The target was the bacterial hydrogenase maturation nickel metallochaperone HypA.

Target sequence, numbered sequentially: MVSEFERVRAMLAQALAEARSRGASRITELHLVLYDSSPETEANLRQTVRELSLNTLAEHAQVILHPAPSRFICWNCCGLRFESDDPEAVCPNCGHKGFLVPPDITFALEHVEAG

Starting nanobody, numbered sequentially: QVQLVESGGGSVQAGGSLRLSCVASGDTFSIAVMGWFRQAPGKEREGVAALSKSTGTTYYADSVKGRFTVSLDNAKNTVYLQMNSLKPEDTALYYCAAVTTEETSNGVYVLYLYWGQGTQVTVSA

The predicted pose of the binder on its target:
Amino acid sequence: MVSEFERVRAMLAQALAEARSRGASRITELHLVLYDSSPETEANLRQTVRELSLNTLAEHAQVILHPAPSRFICWNCCGLRFESDDPEAVCPNCGHKGFLVPPDITFALEHVEAG
Amino acid sequence: QVQLVESGGGSVQAGGSLRLSCVASGDTFSIAVMGWFRQAPGKEREGVAALSKSTGTTYYADSVKGRFTVSLDNAKNTVYLQMNSLKPEDTALYYCAAVTTEETSNGVYVLYLYWGQGTQVTVSA
Repeated sequence: MVSEFERVRAMLAQALAEARSRGASRITELHLVLYDSSPETEANLRQTVRELSLNTLAEHAQVILHPAPSRFICWNCCGLRFESDDPEAVCPNCGHKGFLVPPDITFALEHVEAG
Repeated sequence: QVQLVESGGGSVQAGGSLRLSCVASGDTFSIAVMGWFRQAPGKEREGVAALSKSTGTTYYADSVKGRFTVSLDNAKNTVYLQMNSLKPEDTALYYCAAVTTEETSNGVYVLYLYWGQGTQVTVSA
């Protein structure tokens, strides 16, 4: 199991590699998909990114968090997948309550804005 | 990749009981949900029961509520289906299924559904 700190470090390495491949002199924005959107998780993530980005191309980057929709499987429709922001979402095909499939990670890198 | 192996099928008289087992192997850390489907001859495959690995939330088809119980042994990556008060209508090929969350590029997670080969349950009147 990889720690949250190590996940942020790996994400930053990916972002820096992408910025270098573009020939950029700095990263202006880090866009992250957030699968666990609790305020505590958001604050901890922002602090960790700030700490690990010191003296890198990402040092002054804005961290922009994008909440991910919940993912569901309809067991009644033989595994039909759907997304919704409603935790009580029903299957769009049959109307039975969907089976929520919770994520196993808290965030991921979506894209990098660099200049 | 996840491999699923079912066992415990067989023949039983109406009113009897059977317990199905399904052992998962391979990338079992990616499994979020495990459960059971069934398919009777000439009919569409239907969902029977399922259980979330992390929350313990369950699903049961209306036709089996109160008679079937799904449970999970996380240490063994094994899901069970306890089938009580069996009826001839429960006769079917029972498939174990697992739902995984798998990362594609750039952190996008996709749900996949894996299937076992099935175990036959026959309930005679």

Nothing here was measured in a binding experiment: the structures and the effects of every substitution are outputs of a structure prediction model.

The first step combined A50K/Y109L. A50, in CDR2, lay against target W75 and F99. Y109, in CDR3, packed against target Y35 and I105, and its backbone hydrogen-bonded to target R71. It seems that the A50K/Y109L variant binds the target far less strongly than the working design, according to the prediction. The starting design was therefore kept. No reliable placement of the variant was obtained, so its new contacts are unknown. A likely contributor was lysine's charge, poorly suited to the aromatic W75 and F99.

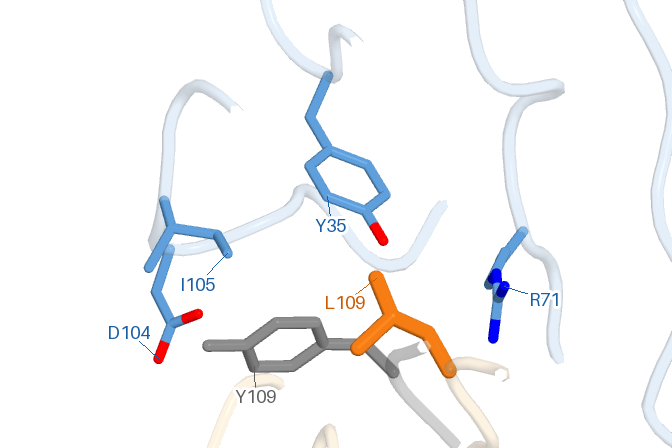
Close-up of Y109L laid onto the earlier design's pose, with the old side chain in gray, the new one in orange and target residues Y35, R71, D104 and I105 in blue. Only one of the repeated predictions is pictured each time, with dashes for its possible hydrogen bonds; the text counts only contacts that most of the models share.

The next step combined M34A/V108G/Y109W. M34, in CDR1, had no steady target contact, and V108, in CDR3, touched target Y35 only lightly. Y109 still had the contacts described above. M34A/V108G/Y109W vs. the working design (predicted binding): advantage to the variant. All three substitutions were carried forward. W109 now packed against target Y35, R71, V101, P103 and I105 and kept the backbone hydrogen bond to R71, while A34 and G108 made only slight contacts. The larger aromatic surface of tryptophan probably helped, although the three changes were not separated.

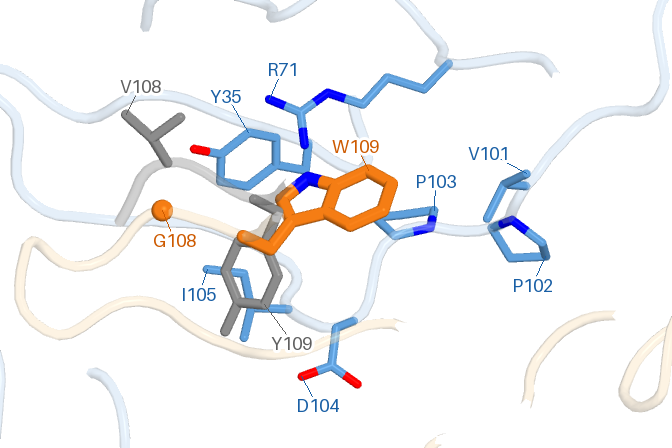
Close-up of Y109W and V108G with target residues Y35, R71, V101, P102, P103, D104 and I105.

V33I/Y59S/Y112L followed. V33, in CDR1, and Y59, in CDR2, both packed against target W75 and F99, whereas Y112, in CDR3, grazed target R81. The V33I/Y59S/Y112L variant shows essentially unchanged binding in the model, and the working design stayed as it was. I33 kept both aromatic contacts and L112 still grazed R81, but S59 retained only F99. The smaller serine may have cost some contact that another substitution offset.

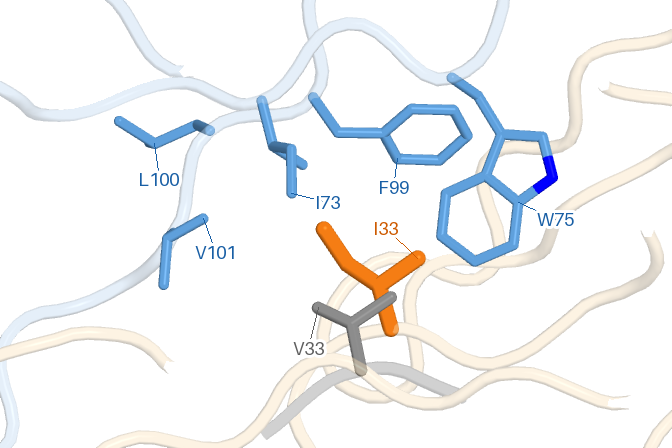
Close-up of V33I with target residues I73, W75, F99, L100 and V101.

In the next step, S52R/G108P/L111N was tested. S52, in CDR2, packed against target F99. G108 lightly touched target Y35, I105 and A108. L111, in CDR3, packed against target R81 and V101, with a backbone hydrogen bond to R81. The S52R/G108P/L111N variant should bind the target far less tightly than the working design, by the model's estimate. None of the three was retained. The variant had no dependable predicted placement. One plausible factor is that asparagine gave up leucine's nonpolar surface without supplying a charge to pair with R81.

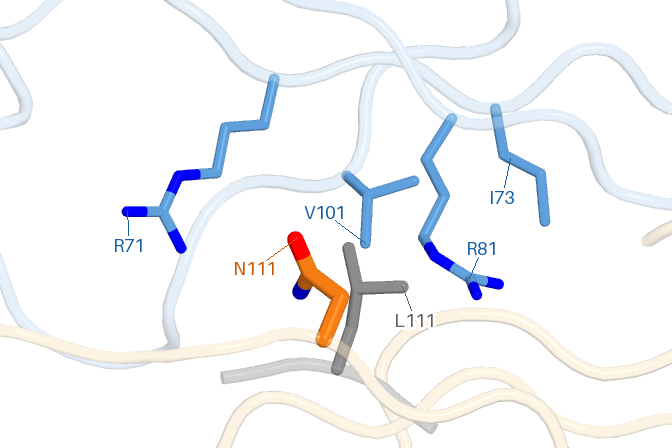
Close-up of L111N with target residues R71, I73, R81 and V101.

G35L/V99I came next. G35, in CDR1, made slight contact with target W75, and V99, in CDR3, packed against target I73. It seems that the G35L/V99I variant binds the target far less strongly than the working design; this, too, is a prediction. The working design was unchanged. The model did not settle on a trustworthy arrangement, leaving the new contacts unresolved. Leucine may have been too bulky for the position held by glycine, but V99I was not tested separately.

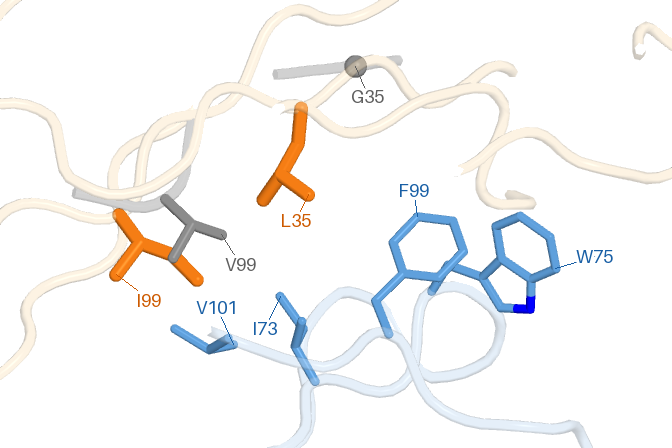
Close-up of V99I and G35L with target residues I73, W75, F99 and V101.

The following step paired G35V/L51I. G35 again lay lightly against target W75, and L51, in CDR2, made a slight contact with target F99. G35V/L51I vs. the working design (predicted binding): large advantage to the working design, which was kept. Neither new side chain could be placed with confidence. Valine is smaller than leucine but still much larger than glycine, so crowding near W75 remained a reasonable inference.

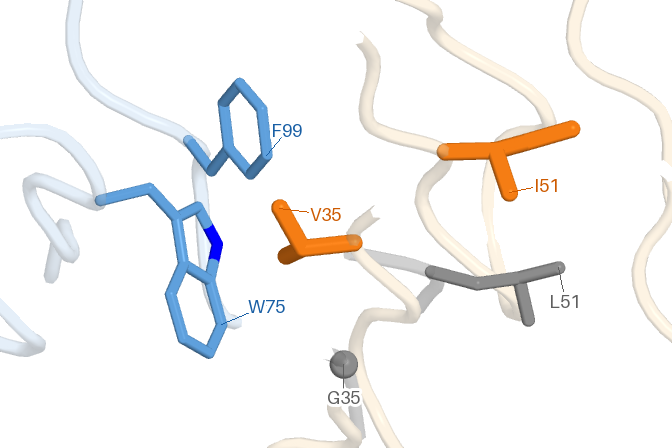
Close-up of G35V and L51I with target residues W75 and F99.

V33I/T57E was then tried. V33 packed against target W75 and F99, while T57, in CDR2, only brushed target F99. The V33I/T57E variant shows better predicted binding, and both substitutions entered the working design. I33 kept the same two aromatic contacts. E57 packed against F99 and formed a salt bridge with target K97. That pairing of opposite charges may have contributed, but the combination does not show how much came from either substitution.

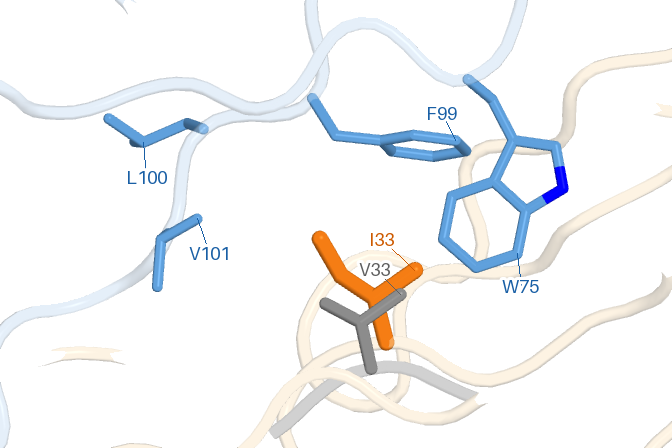
Close-up of V33I with target residues W75, F99, L100 and V101.

The next pair was F29D/L111D. F29, in CDR1, had no steady contact with the target. L111 packed against target I73, R81 and V101, and its backbone hydrogen-bonded to R81. The F29D/L111D variant should bind the target about as well as the working design, as computed. Neither substitution was adopted. D29 remained without steady contact, while D111 formed salt bridges with target R71 and R81 and still packed against V101. Binder V99 lost its contact with V101. The new charge pairing may have compensated for lost nonpolar contact.

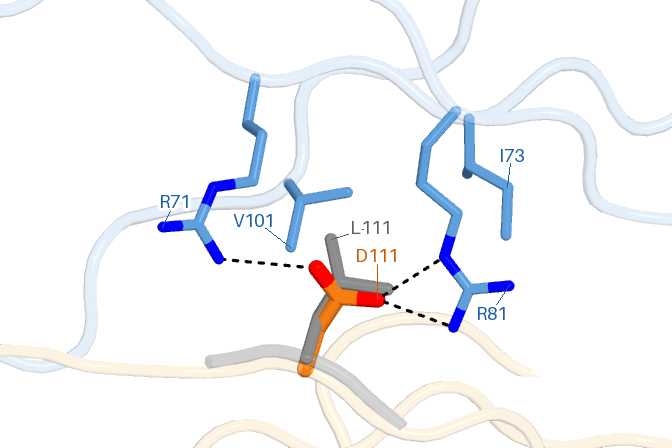
Close-up of L111D with target residues R71, I73, R81 and V101.

S52T/E57T/L111V was the next combination. S52 packed against target F99; E57 did the same and paired with target K97. L111 had the contacts just described. It seems that the S52T/E57T/L111V variant binds the target about as strongly as the working design, in the model's ranking. The working design was retained. T52 moved its contact to target P102, T57 kept F99 without the salt bridge, and V111 kept R81 but lost I73 and V101. Y59 lost its contacts with target N76, whereas I33, V99 and W109 gained contacts with V101, W75 and D104, respectively. These gains may have balanced the losses.

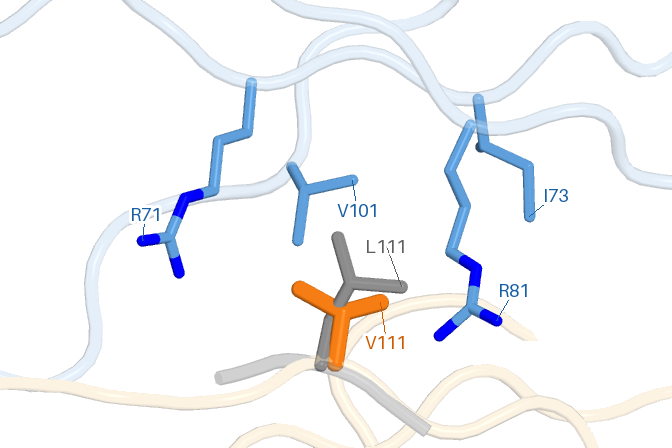
Close-up of L111V with target residues R71, I73, R81 and V101.

The next step introduced G35D/V99D/E103Q. G35 touched target W75 slightly, and V99 packed against target I73 and V101. E103, in CDR3, formed a salt bridge with target R7, made a backbone hydrogen bond to target D104 and packed against I105, despite having the same charge as nearby D104. G35D/V99D/E103Q vs. the working design (predicted binding): large advantage to the working design, which remained in place. The variant's pose was too uncertain to assign contacts. Aspartate at position 99 would have put a charge beside nonpolar I73 and V101, a probable handicap.

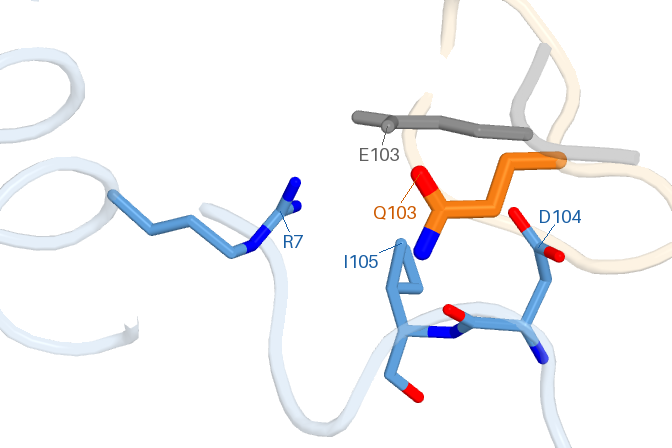
Close-up of E103Q laid onto the earlier design's pose, with target residues R7, D104 and I105.

G35W/T58Y/G108I was examined next. G35 and T58, in CDR1 and CDR2, made slight contacts with target W75 and F99, respectively; G108 lightly touched target Y35 and I105. The G35W/T58Y/G108I variant shows far poorer predicted binding. The working design carried over intact. No settled pose was available for any of the new side chains. The size of tryptophan at position 35 was a plausible problem, though the other two substitutions could also have contributed.

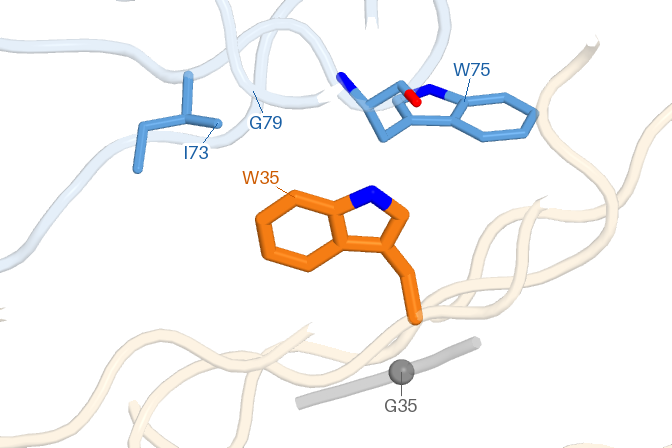
Close-up of G35W with target residues I73, W75 and G79.

The subsequent step combined S52V/E57T/E103T. S52 packed against target F99, E57 contacted F99 and paired with K97, and E103 had the R7, D104 and I105 contacts described earlier. The S52V/E57T/E103T variant should bind the target less tightly than the working design, according to the computation, so all three were set aside. V52 kept F99, but T57 had no steady contact. T103 kept I105 and the backbone hydrogen bond to D104 and added another hydrogen bond to D104, but lost the salt bridge with R7. Y59 also lost N76. Uncharged threonine's inability to pair with R7 may partly explain the decline.

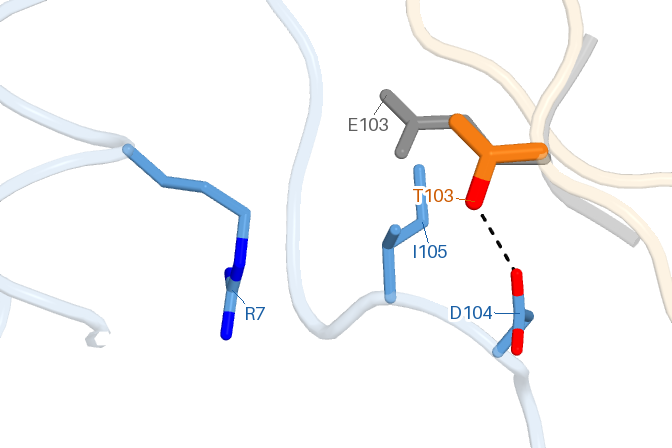
Close-up of E103T with target residues R7, D104 and I105.

T58I/V110D followed. T58 touched target F99 lightly, and V110, in CDR3, did likewise with target R71. It seems that the T58I/V110D variant binds the target about as strongly as the working design, again by prediction. Neither substitution was carried forward. I58 still made only slight contact with F99, while D110 formed salt bridges with target R71 and R81. The contacts do not explain why this added charge pairing brought no overall gain.

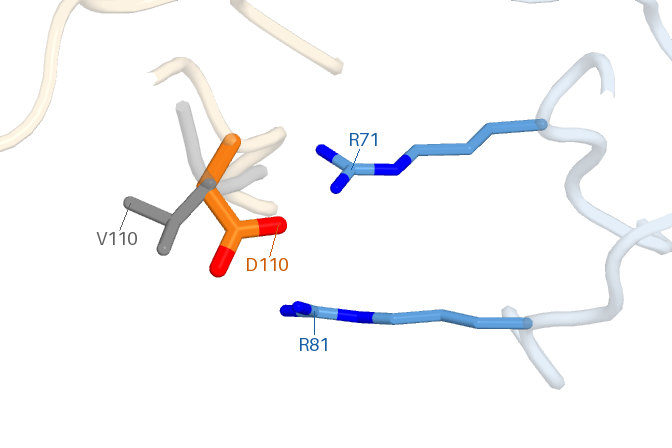
Close-up of V110D with target residues R71 and R81.

The next combination was A50N/T58W/L113I. A50 packed against target W75 and F99, T58 slightly touched F99, and L113, in CDR3, slightly touched target C78, G79 and R81. A50N/T58W/L113I vs. the working design (predicted binding): advantage to the working design, which was left unaltered. N50 kept W75 but lost F99; W58 still made little contact, and I113 packed against G79. Elsewhere, S52 lost F99, T101 no longer packed against D104, and E103 lost its backbone hydrogen bond to D104. Asparagine's polarity may have suited the aromatic contact area less well than alanine.

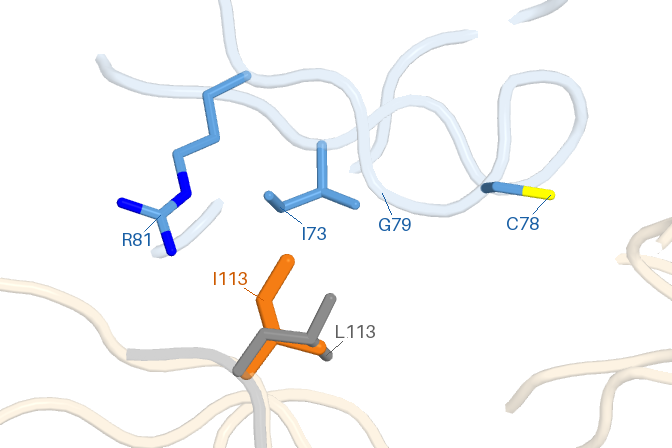
Close-up of L113I with target residues I73, C78, G79 and R81.

S52Y/Y59F/E102V was tested next. S52 packed against target F99. Y59 packed against target W75, N76 and F99 and hydrogen-bonded to N76, while E102, in CDR3, lightly touched target D104. The S52Y/Y59F/E102V variant shows poorer binding in the prediction, and the working design was kept. Y52 gained contact with L100, including a hydrogen bond to its backbone, and retained F99. F59 kept its packing but lost the hydrogen bond; V102 still touched D104 lightly. E57 lost F99, and T101 lost both its packing and hydrogen bond with D104. Phenylalanine's missing hydroxyl may have contributed.

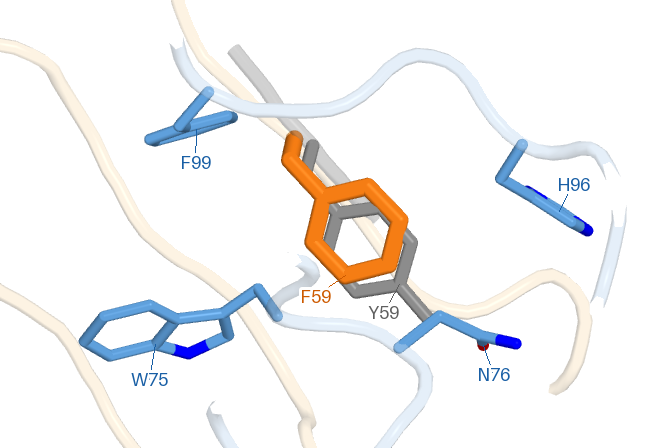
Close-up of Y59F with target residues W75, N76, H96 and F99.

The next step brought together G35N/E102W/V110S. G35, E102 and V110 made slight contacts with target W75, D104 and R71, respectively. The G35N/E102W/V110S variant should bind the target far less tightly than the working design, if the model is reliable here. None of these substitutions was accepted. The predicted arrangement was not dependable enough to describe new contacts. Asparagine is bulkier than glycine, so crowding at position 35 was again a possible cause.

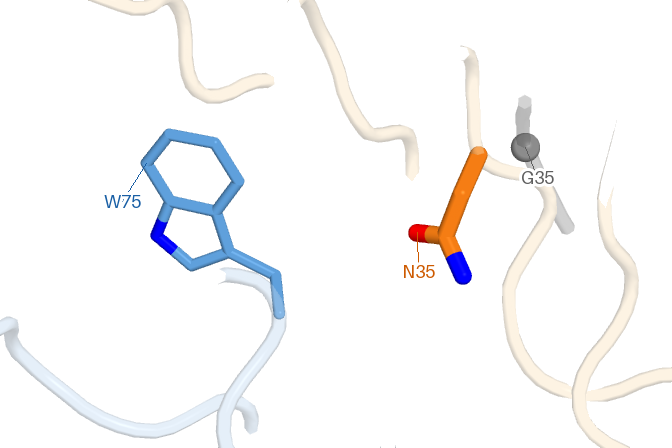
Close-up of G35N with target residue W75.

T28I/S52T/L111E came next. T28, in CDR1, had no steady target contact, S52 packed against target F99, and L111 packed against target I73, R81 and V101 with a backbone hydrogen bond to R81. It seems that the T28I/S52T/L111E variant binds the target more strongly than the working design, by the model's prediction. All three substitutions were carried forward. I28 still made no steady contact, and T52 now packed against P102. E111 formed a salt bridge with R71 and packed against R81, without the former backbone hydrogen bond. I33 gained V101 and P102, and F37 gained G79; E57 lost its salt bridge with K97, and Y59 lost its packing against N76. Glutamate's charge suited R71 and may have helped.

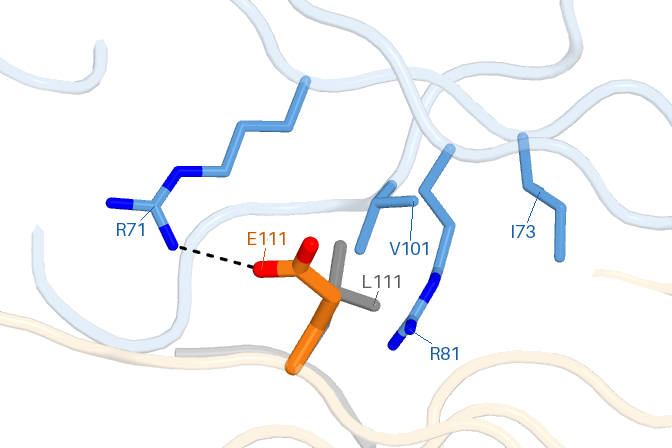
Close-up of L111E with target residues R71, I73, R81 and V101.

A34P/G35N/Y59R was the next combination. A34 and G35 both touched target W75 lightly, while Y59 packed against target W75 and F99 and hydrogen-bonded to N76. A34P/G35N/Y59R vs. the working design (predicted binding): large advantage to the working design, which was retained. The variant lacked a credible placement, so no replacement contacts can be assigned. Arginine would have exchanged an aromatic ring for a charged chain beside W75 and F99, a possible contributor alongside the changes at positions 34 and 35.

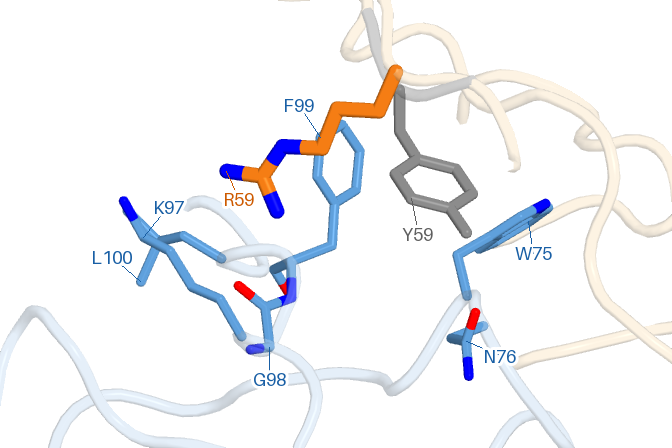
Close-up of Y59R laid onto the earlier design's pose, with target residues W75, N76, K97, G98, F99 and L100.

The overall best was the T28I/S52T/L111E design, which also carried M34A, V108G, Y109W, V33I and T57E from earlier steps. Its predicted binding was far better than that of the starting nanobody, although confidence in its modelled interface was only moderate.

Final sequence: QVQLVESGGGSVQAGGSLRLSCVASGDIFSIAIAGWFRQAPGKEREGVAALTKSTGETYYADSVKGRFTVSLDNAKNTVYLQMNSLKPEDTALYYCAAVTTEETSNGGWVEYLYWGQGTQVTVSA

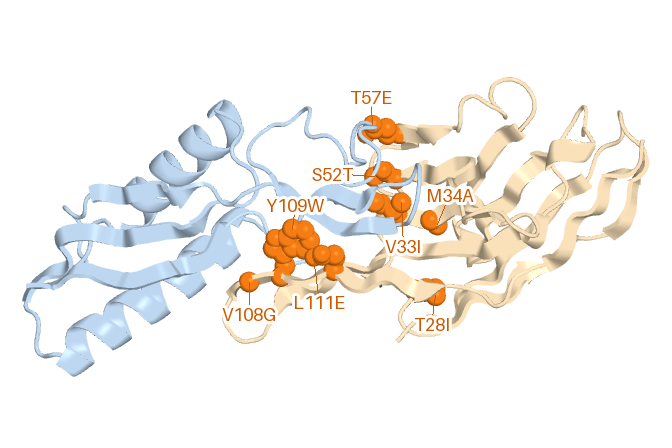
The whole final complex, with the target in pale blue, the binder in pale orange and side chains that differ from the start shown as orange spheres.

For this target, the predictions favor a nonpolar and aromatic surface facing W75 and F99. Isoleucine at 33, small alanine at 50 and tyrosine at 59 served that surface in the final design; lysine or asparagine at 50 and arginine at 59 appeared only in weaker combinations. Glycine at 35 is the safest choice: every combination replacing it was predicted far worse, although none tested that change alone. In CDR3, a broad aromatic side chain at 109 suits the area around Y35, V101, P103 and I105. An acidic side chain at 111 can pair with R71, but aspartate there only matched the working design, while glutamate appeared in an improved combination. Glutamate at 103 is favored for pairing with R7, with less certainty because its replacements were always combined with others. Threonine at 52 is compatible with good predicted binding, and the benefit of glutamate at 57 remains unclear. Above all, the predictions advise against bulk at 35 and against charge placed directly against the W75 and F99 surface.